# Fitting a nanobody to the drtA carrier domain

The binder covers a largely helical surface on the carrier domain of drtA, a low-reducing polyketide synthase from Aspergillus calidoustus. Alanines, leucines and aromatic rings lie there alongside polar and charged side chains.

Target sequence: ALTEAAIELFQSQLLRMLRLDEPIKANKPLSAYGMDSLSAVKLRNWVEKSFSVTFAVFEILGANGLQALCSKLITRL

Starting binder, a 114-residue nanobody: QVQLVESGGGLVQAGGSLRLSCAASGSISRILEMGWYRQAPGKQRELVAAIYSAGAIDYADSVKGRFTLSRDNAKNTVYLQMNSLKPEDTAVYYCNVISSRSYWGQGTQVTVSS

This is the structural model for those sequences.
Amino acid sequence: ALTEAAIELFQSQLLRMLRLDEPIKANKPLSAYGMDSLSAVKLRNWVEKSFSVTFAVFEILGANGLQALCSKLITRL
Amino acid sequence: QVQLVESGGGLVQAGGSLRLSCAASGSISRILEMGWYRQAPGKQRELVAAIYSAGAIDYADSVKGRFTLSRDNAKNTVYLQMNSLKPEDTAVYYCNVISSRSYWGQGTQVTVSS
């Protein structure tokens, strides 16, 4: 499904952005993987440039994981 | 089902150029990303270049200024122009399309001799 494809894409982007050893789990908070205000701004900017969708920084920091965030992305495309 | 047709690989001397193409066909819904990854023997597959639905392009640092990704939306095709090729660019290059799921091409060998 499109949401699952978006999750894979975000996992790859976050692996590079946060310099992780393994992909993040889709149901875990992004803060558990070192997401902070600076990285949330970088992700917001990347999403806007890549998909023309604007997330608030608090949406990213408060997200209950990539499943929730990517579901919002797909709705706003 | 989405099918990817890759072409353009081959053997080239250092400093040379190659142009890869990847055409996506079949039951194509919304495309989130089209791009190229590469894998050299004994190494992990790495991003080379990707274009996203709104038009932004990411490049690996190692290829910036030498490789150019472009897209023909009417044909669902991406092209990778590879200039100033180096032996370290030697790898199998895979087309990747993300839509309803992630699709991968069969890979095309690029070999750059010194």
């Amino acid at each position: 499904a499109l949401t699952e494809a978006a999750i894979e894409l975000f996992q790859s982007q976050l692996l590079r952005m946060l310099r992780l050893d393994e992909p993040i789990k889709a149901n875990k908070p992004l803060s558990a993987y070192g997401m902070d205000s600076l990285s949330a701004v970088k992700l917001r900017n990347w999403v806007e440039k890549s998909f023309s969708v604007t997330f608030a920084v608090f949406e990213i920091l408060g997200a209950n994981g990539l499943q929730a965030l990517c579901s919002k992305l797909i709705t706003r495309l | 089902q989405v099918q990817l047709v890759e072409s353009g690989g081959g053997l080239v001397q250092a400093g040379g150029s190659l142009r890869l193409s990847c055409a996506a066909s079949g039951s194509i819904s919304r495309i989130l990303e089209m791009g190229w990854y590469r894998q050299a023997p004994g190494k992990q597959r790495e991003l080379v270049a990707a274009i996203y639905s709104a038009g932004a392009i990411d490049y690996a640092d190692s290829v910036k200024g030498r490789f150019t990704l472009s897209r023909d939306n009417a044909k669902n095709t991406v092209y990778l122009q590879m200039n100033s090729l180096k032996p370290e660019d030697t790898a199998v290059y895979y087309c990747n399309v993300i839509s309803s799921r992630s699709y991968w091409g069969q890979g095309t060998q690029v070999t750059v001799s010194s």

All structures and binding effects here come from computer modelling, not measurement. Residues are numbered sequentially along each chain, not by an antibody scheme. Each mutant changes the binder and is compared with the working design, the best one so far.

## 1. Positions 56, 98 and 102

Binder Ala56 touches target Lys49, Ile98 meets target Ala5 and Leu9, and Ser102 grazes target Glu8. Do leucine in place of Ala56, glycine in place of Ile98 and lysine in place of Ser102 tend to improve or spoil binding?

They are predicted to spoil it badly. The model cannot place this mutant reliably, so no single change can be blamed.

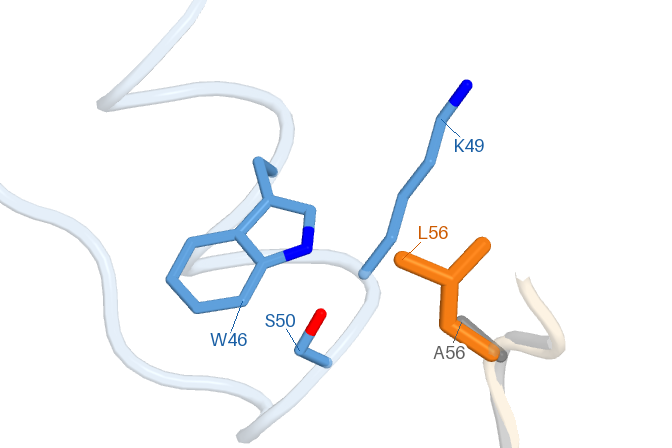
Leucine in place of Ala56, overlaid on the earlier pose near target Trp46, Lys49 and Ser50, with the old side chain gray, the new one orange and the target blue. Only one of the repeated predictions is pictured each time, with dashes for its possible hydrogen bonds; the text follows the consensus of the predictions, so the two can differ.

## 2. Position 33

Glu33, in the binder's CDR1 loop, rests against target Leu9. Does methionine in place of Glu33 make the binder stickier?

Yes, stickier by prediction, and methionine joins the working design. It also touches Leu9, whose greasy side chain probably prefers a nonpolar neighbour to a charge.

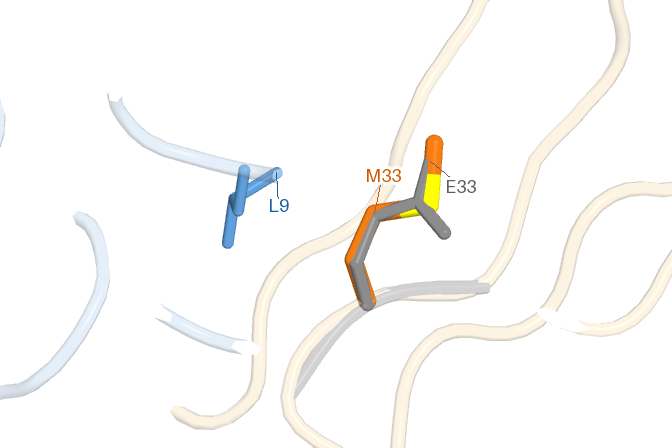
Methionine in place of Glu33, beside target Leu9.

## 3. Positions 32, 52 and 100

Binder Leu32 touches target Leu2, Ala6 and Phe51, while Tyr52 meets target Leu9, Trp46 and Ser50. Ser100 shares a backbone hydrogen bond with target Ala1. Do methionine in place of Leu32, glutamine in place of Tyr52 and tryptophan in place of Ser100 make a better binder?

No, the prediction is a far worse one, with no dependable binding arrangement. Disturbed hydrophobic packing is plausible, but the three effects cannot be separated.

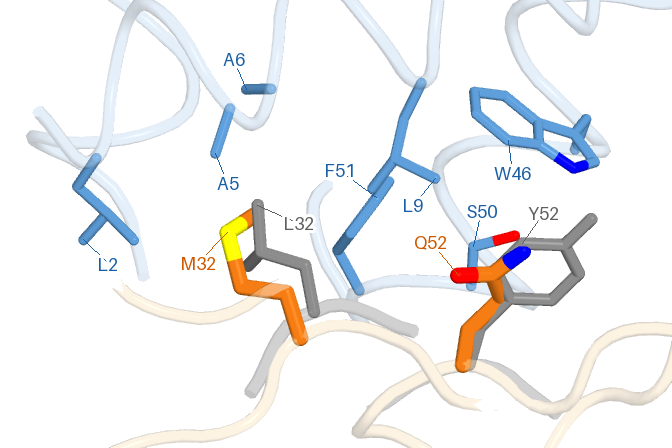
Methionine in place of Leu32 and glutamine in place of Tyr52, near target Leu2, Ala6, Leu9, Trp46, Ser50 and Phe51.

## 4. Position 30

Arg30, in CDR1, leans on target Leu77. Should glycine in place of Arg30 count as a gain in binding?

No, it loses predicted binding. Glycine gives up Leu77 and only brushes target Leu2, suggesting that a side chain helps here, through packing or by steadying the loop.

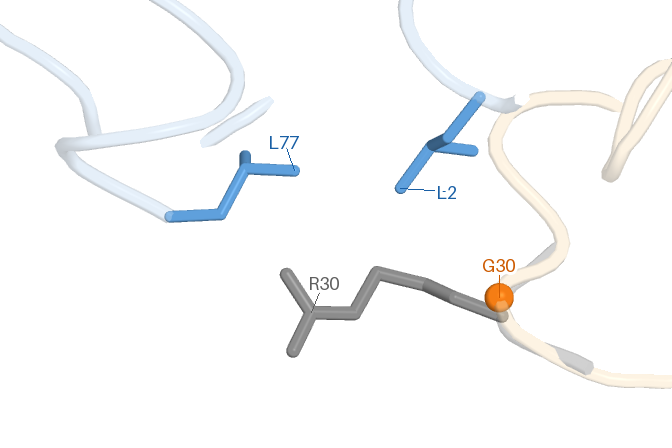
Glycine in place of Arg30, with target Leu2 and Leu77.

## 5. Position 100

Ser100, in CDR3, bonds through its backbone to target Ala1. Is methionine in place of Ser100 affinity-enhancing, affinity-reducing or neutral?

It is computed to be neutral, so serine stays. Methionine keeps the bond and adds packing against target Ala1 and Leu2, to no evident benefit.

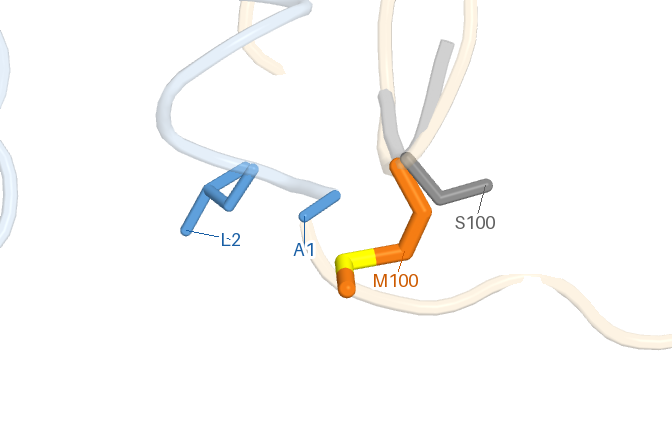
Methionine in place of Ser100, with target Ala1 and Leu2.

## 6. Position 32

Leu32, in CDR1, sits against target Leu2, Ala6 and Phe51. Is isoleucine in place of Leu32 likely to strengthen binding?

No, it is expected to weaken it. Only the Phe51 contact survives, and the backbone bond from binder Ser100 shifts from target Ala1 to Leu2. Branching nearer the backbone probably fits this spot poorly.

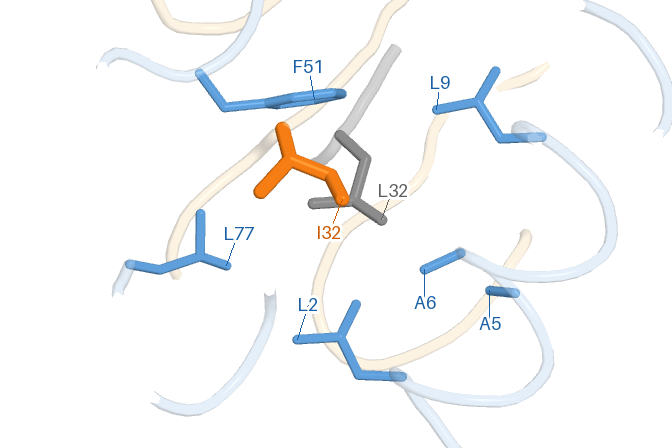
Isoleucine in place of Leu32, among target Leu2, Ala5, Ala6, Leu9, Phe51 and Leu77.

## 7. Position 98

Ile98, in CDR3, lies on target Ala5 and Leu9. Does tryptophan in place of Ile98 tend to improve or spoil binding?

It spoils predicted binding severely. The ring keeps both partners and reaches target Glu8. Binder Leu32 gains target Ala5 and Leu9, but binder Tyr52 loses Leu9. The extra bulk may distort the fit despite the added contacts.

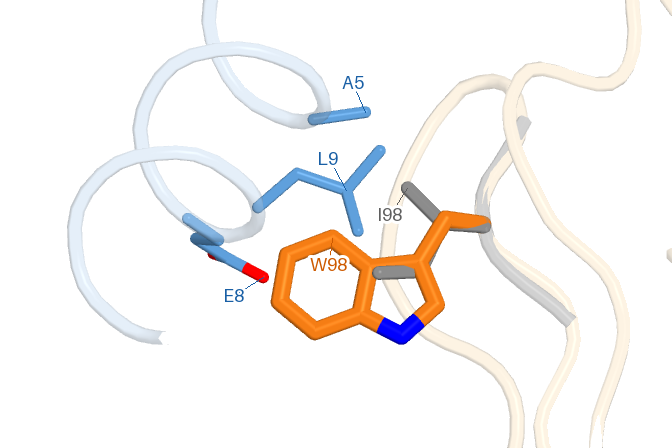
Tryptophan in place of Ile98, with target Ala5, Glu8 and Leu9.

## 8. Position 98

Does leucine in place of Ile98, against the same target Ala5 and Leu9, make the binder stickier?

No, less sticky in the model. Both contacts remain, but binder Met33 parts from target Leu9. Since leucine and isoleucine match in size, shape is the likely cause.

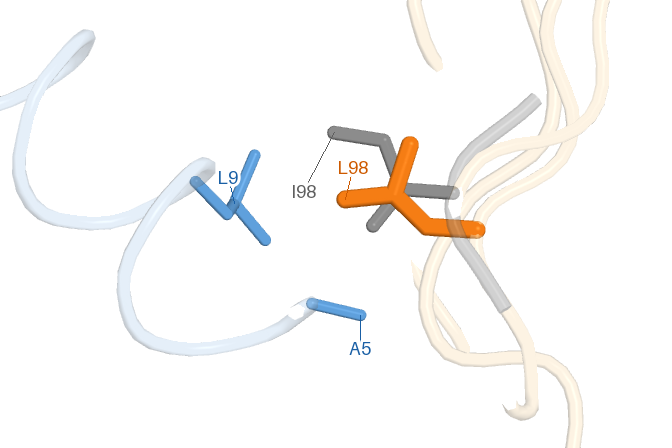
Leucine in place of Ile98, with target Ala5 and Leu9.

## 9. Position 53

Ser53, in CDR2, hydrogen-bonds to the backbone of target Ser50 through both its backbone and its side chain. Does leucine in place of Ser53 make a better binder?

Yes, it is predicted to, and the change is kept. Leucine retains the backbone bond and reaches target Phe51 and Leu77. Covering these hydrophobic groups apparently outweighs losing the hydroxyl's bond.

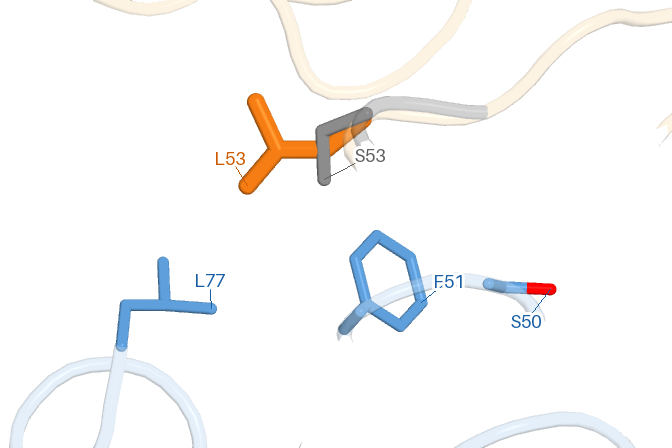
Leucine in place of Ser53, with target Ser50, Phe51 and Leu77.

## 10. Position 32

Binder Leu32 now touches target Leu2, Ala5, Ala6 and Phe51. In this setting, should isoleucine in place of Leu32 count as a gain in binding?

No, modelled binding falls again. Isoleucine holds only Leu2. Binder Tyr37 gains a hydrogen bond to target Ser12, while binder Ser102 loses one to target Glu8. The repeat suggests that leucine's shape matters.

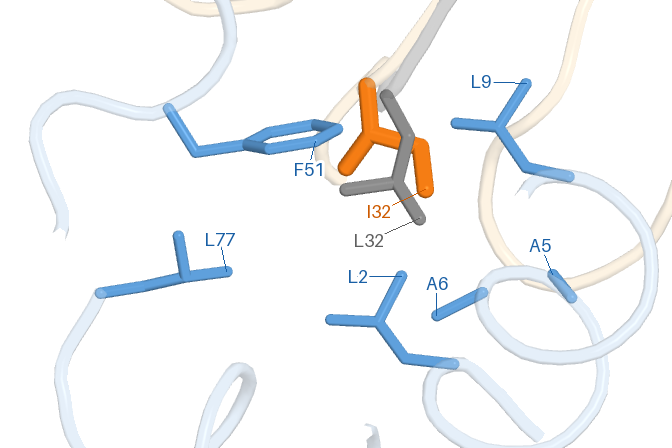
Isoleucine in place of Leu32, among target Leu2, Ala5, Ala6, Leu9, Phe51 and Leu77.

## 11. Position 98

Ile98 still meets target Ala5 and Leu9. Is threonine in place of Ile98 affinity-enhancing, affinity-reducing or neutral?

Neutral, by prediction, so isoleucine stays. Threonine keeps both contacts, perhaps because it too branches at the beta carbon. Target Leu9 trades binder Tyr52 for Leu32, and the links from binder Leu47 to target Arg16 and binder Ser102 to target Glu8 disappear.

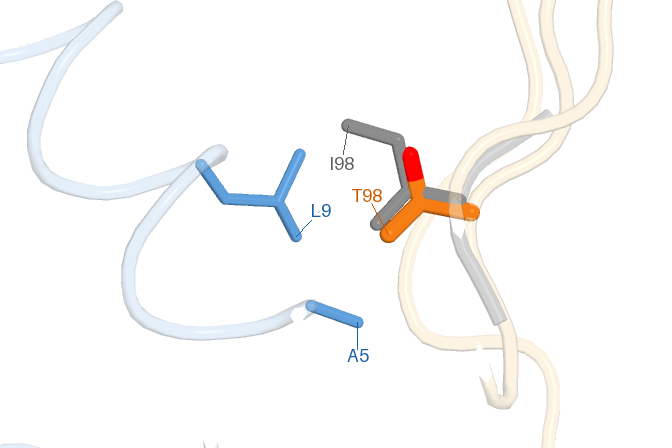
Threonine in place of Ile98, with target Ala5 and Leu9.

## 12. Position 100

Ser100 holds target Ala1 backbone to backbone. Is arginine in place of Ser100 likely to strengthen binding?

No, the expected effect is neutral, and arginine is not adopted. The bond persists, and the long side chain finds no new partner.

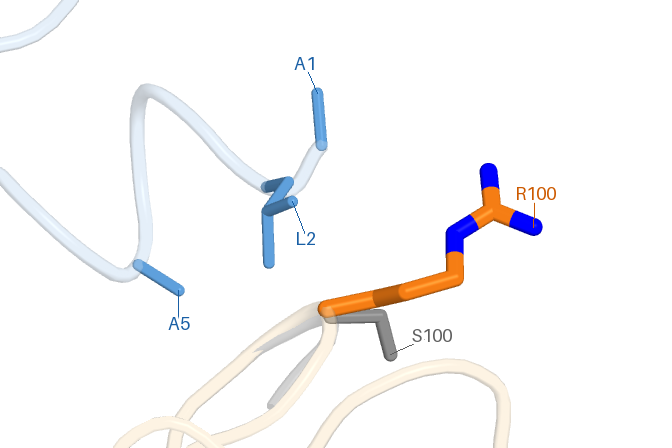
Arginine in place of Ser100, with target Ala1, Leu2 and Ala5.

## 13. Positions 30, 58 and 98

Binder Arg30 touches target Leu77, and Ile98 touches target Ala5 and Leu9. Asp58, in CDR2, has a hydrogen bond to target Trp46 and a salt bridge to target Lys49. Do isoleucine in place of Arg30, glutamate in place of Asp58 and valine in place of Ile98 tend to improve or spoil binding?

They improve predicted binding, and all three enter the working design. Ile30 settles against target Leu2, the longer Glu58 bridges to target Arg16 instead, and Val98 keeps both partners. Target Leu9 exchanges binder Tyr52 for Leu32. Each pairing makes chemical sense, but none can be credited alone.

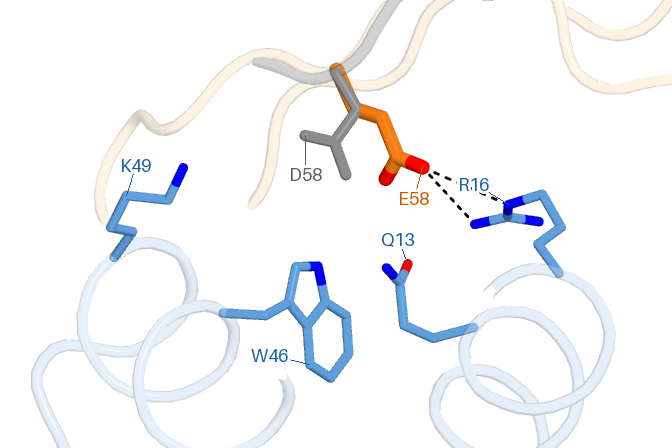
Glutamate in place of Asp58, with target Gln13, Arg16, Trp46 and Lys49.

## 14. Position 100

Ser100 remains bonded to target Ala1. Does valine in place of Ser100 make the binder stickier?

No, about equally sticky in the model, so serine stays. Valine makes the same bond, which uses only backbone atoms.

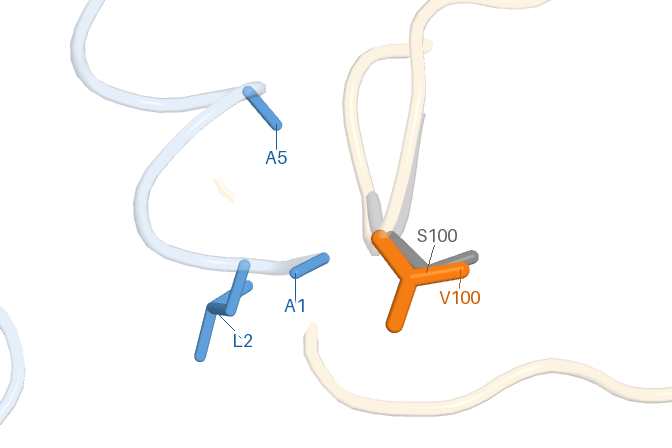
Valine in place of Ser100, with target Ala1, Leu2 and Ala5.

## 15. Position 101

Arg101, in CDR3, just grazes target Ala5. Does valine in place of Arg101 make a better binder?

No, it is predicted to be much the same, and arginine stays. Valine only skims target Ala1 and Ala5, probably too lightly to matter.

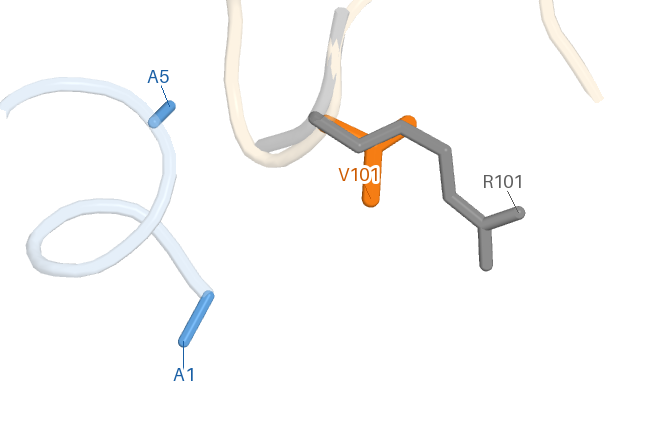
Valine in place of Arg101, with target Ala1 and Ala5.

## 16. Position 100

Should glycine in place of Ser100, the backbone partner of target Ala1, count as a gain in binding?

No, the computed effect is neutral, and serine remains. The bond survives without a side chain, suggesting that serine's contributes little.

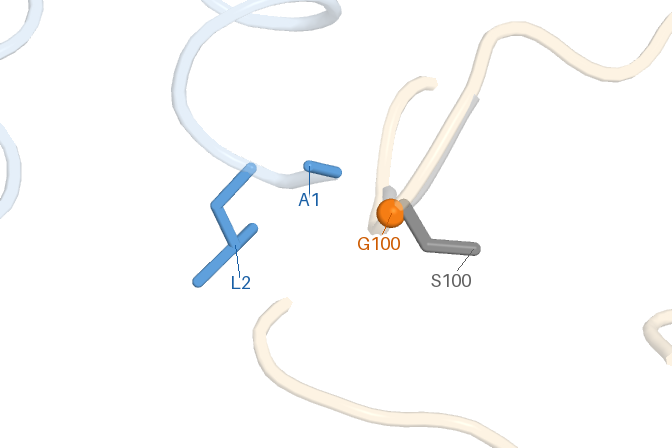
Glycine in place of Ser100, with target Ala1 and Leu2.

## 17. Position 99

Ser99, in CDR3, makes glancing contact with target Leu2 and Ala5. Is glycine in place of Ser99 likely to strengthen binding?

No, it is predicted to be neutral and is not kept. The same faint contacts remain, so there is probably little to lose.

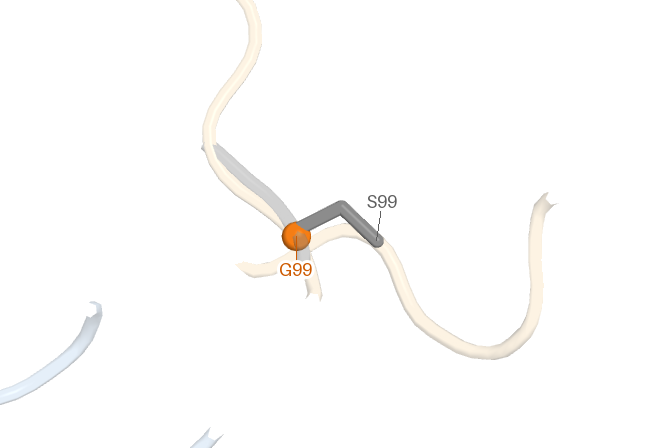
Glycine in place of Ser99, with no target residue close enough to draw.

## What this target wants from a binder

The best design carries Ile30, Met33, Leu53, Glu58 and Val98. It is predicted to bind far better than the start, with a confidently modelled interface.

Final sequence: QVQLVESGGGLVQAGGSLRLSCAASGSISIILMMGWYRQAPGKQRELVAAIYLAGAIEYADSVKGRFTLSRDNAKNTVYLQMNSLKPEDTAVYYCNVVSSRSYWGQGTQVTVSS

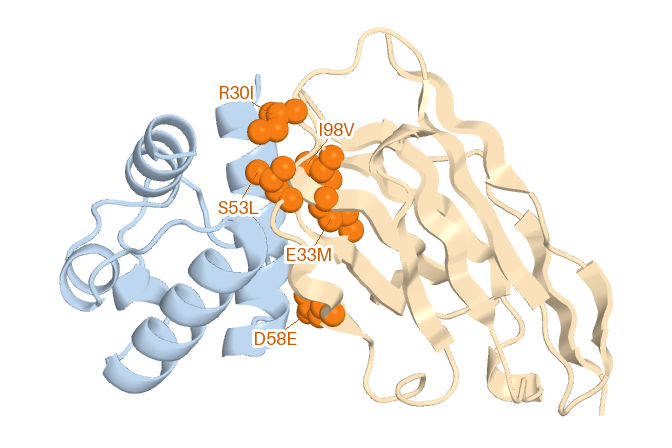
The final complex, with the target pale blue, the binder pale orange and side chains that differ from the start as orange spheres.

The predictions favor well-fitted nonpolar side chains over the target's hydrophobic patch. Binder Leu32 spans target Leu2, Ala5, Ala6, Leu9 and Phe51. Methionine at 33 suits target Leu9, and leucine at 53 covers target Phe51 and Leu77. Position 98 does best with a compact, beta-branched side chain.

Around these, binder Tyr52 lies against target Trp46 and Ser50, and backbone bonds tie binder positions 53 and 54 to target Ser50 and position 100 to target Ala1. Hydrophobic Ile30 and acidic Glu58 are favored as part of a set with Val98. The single changes tried at 99, 100 and 101 make little predicted difference.

The predictions argue against glycine at 30, isoleucine at 32, glutamate at 33, and leucine or especially tryptophan at 98. On this surface, shape appears to count for more than added bulk.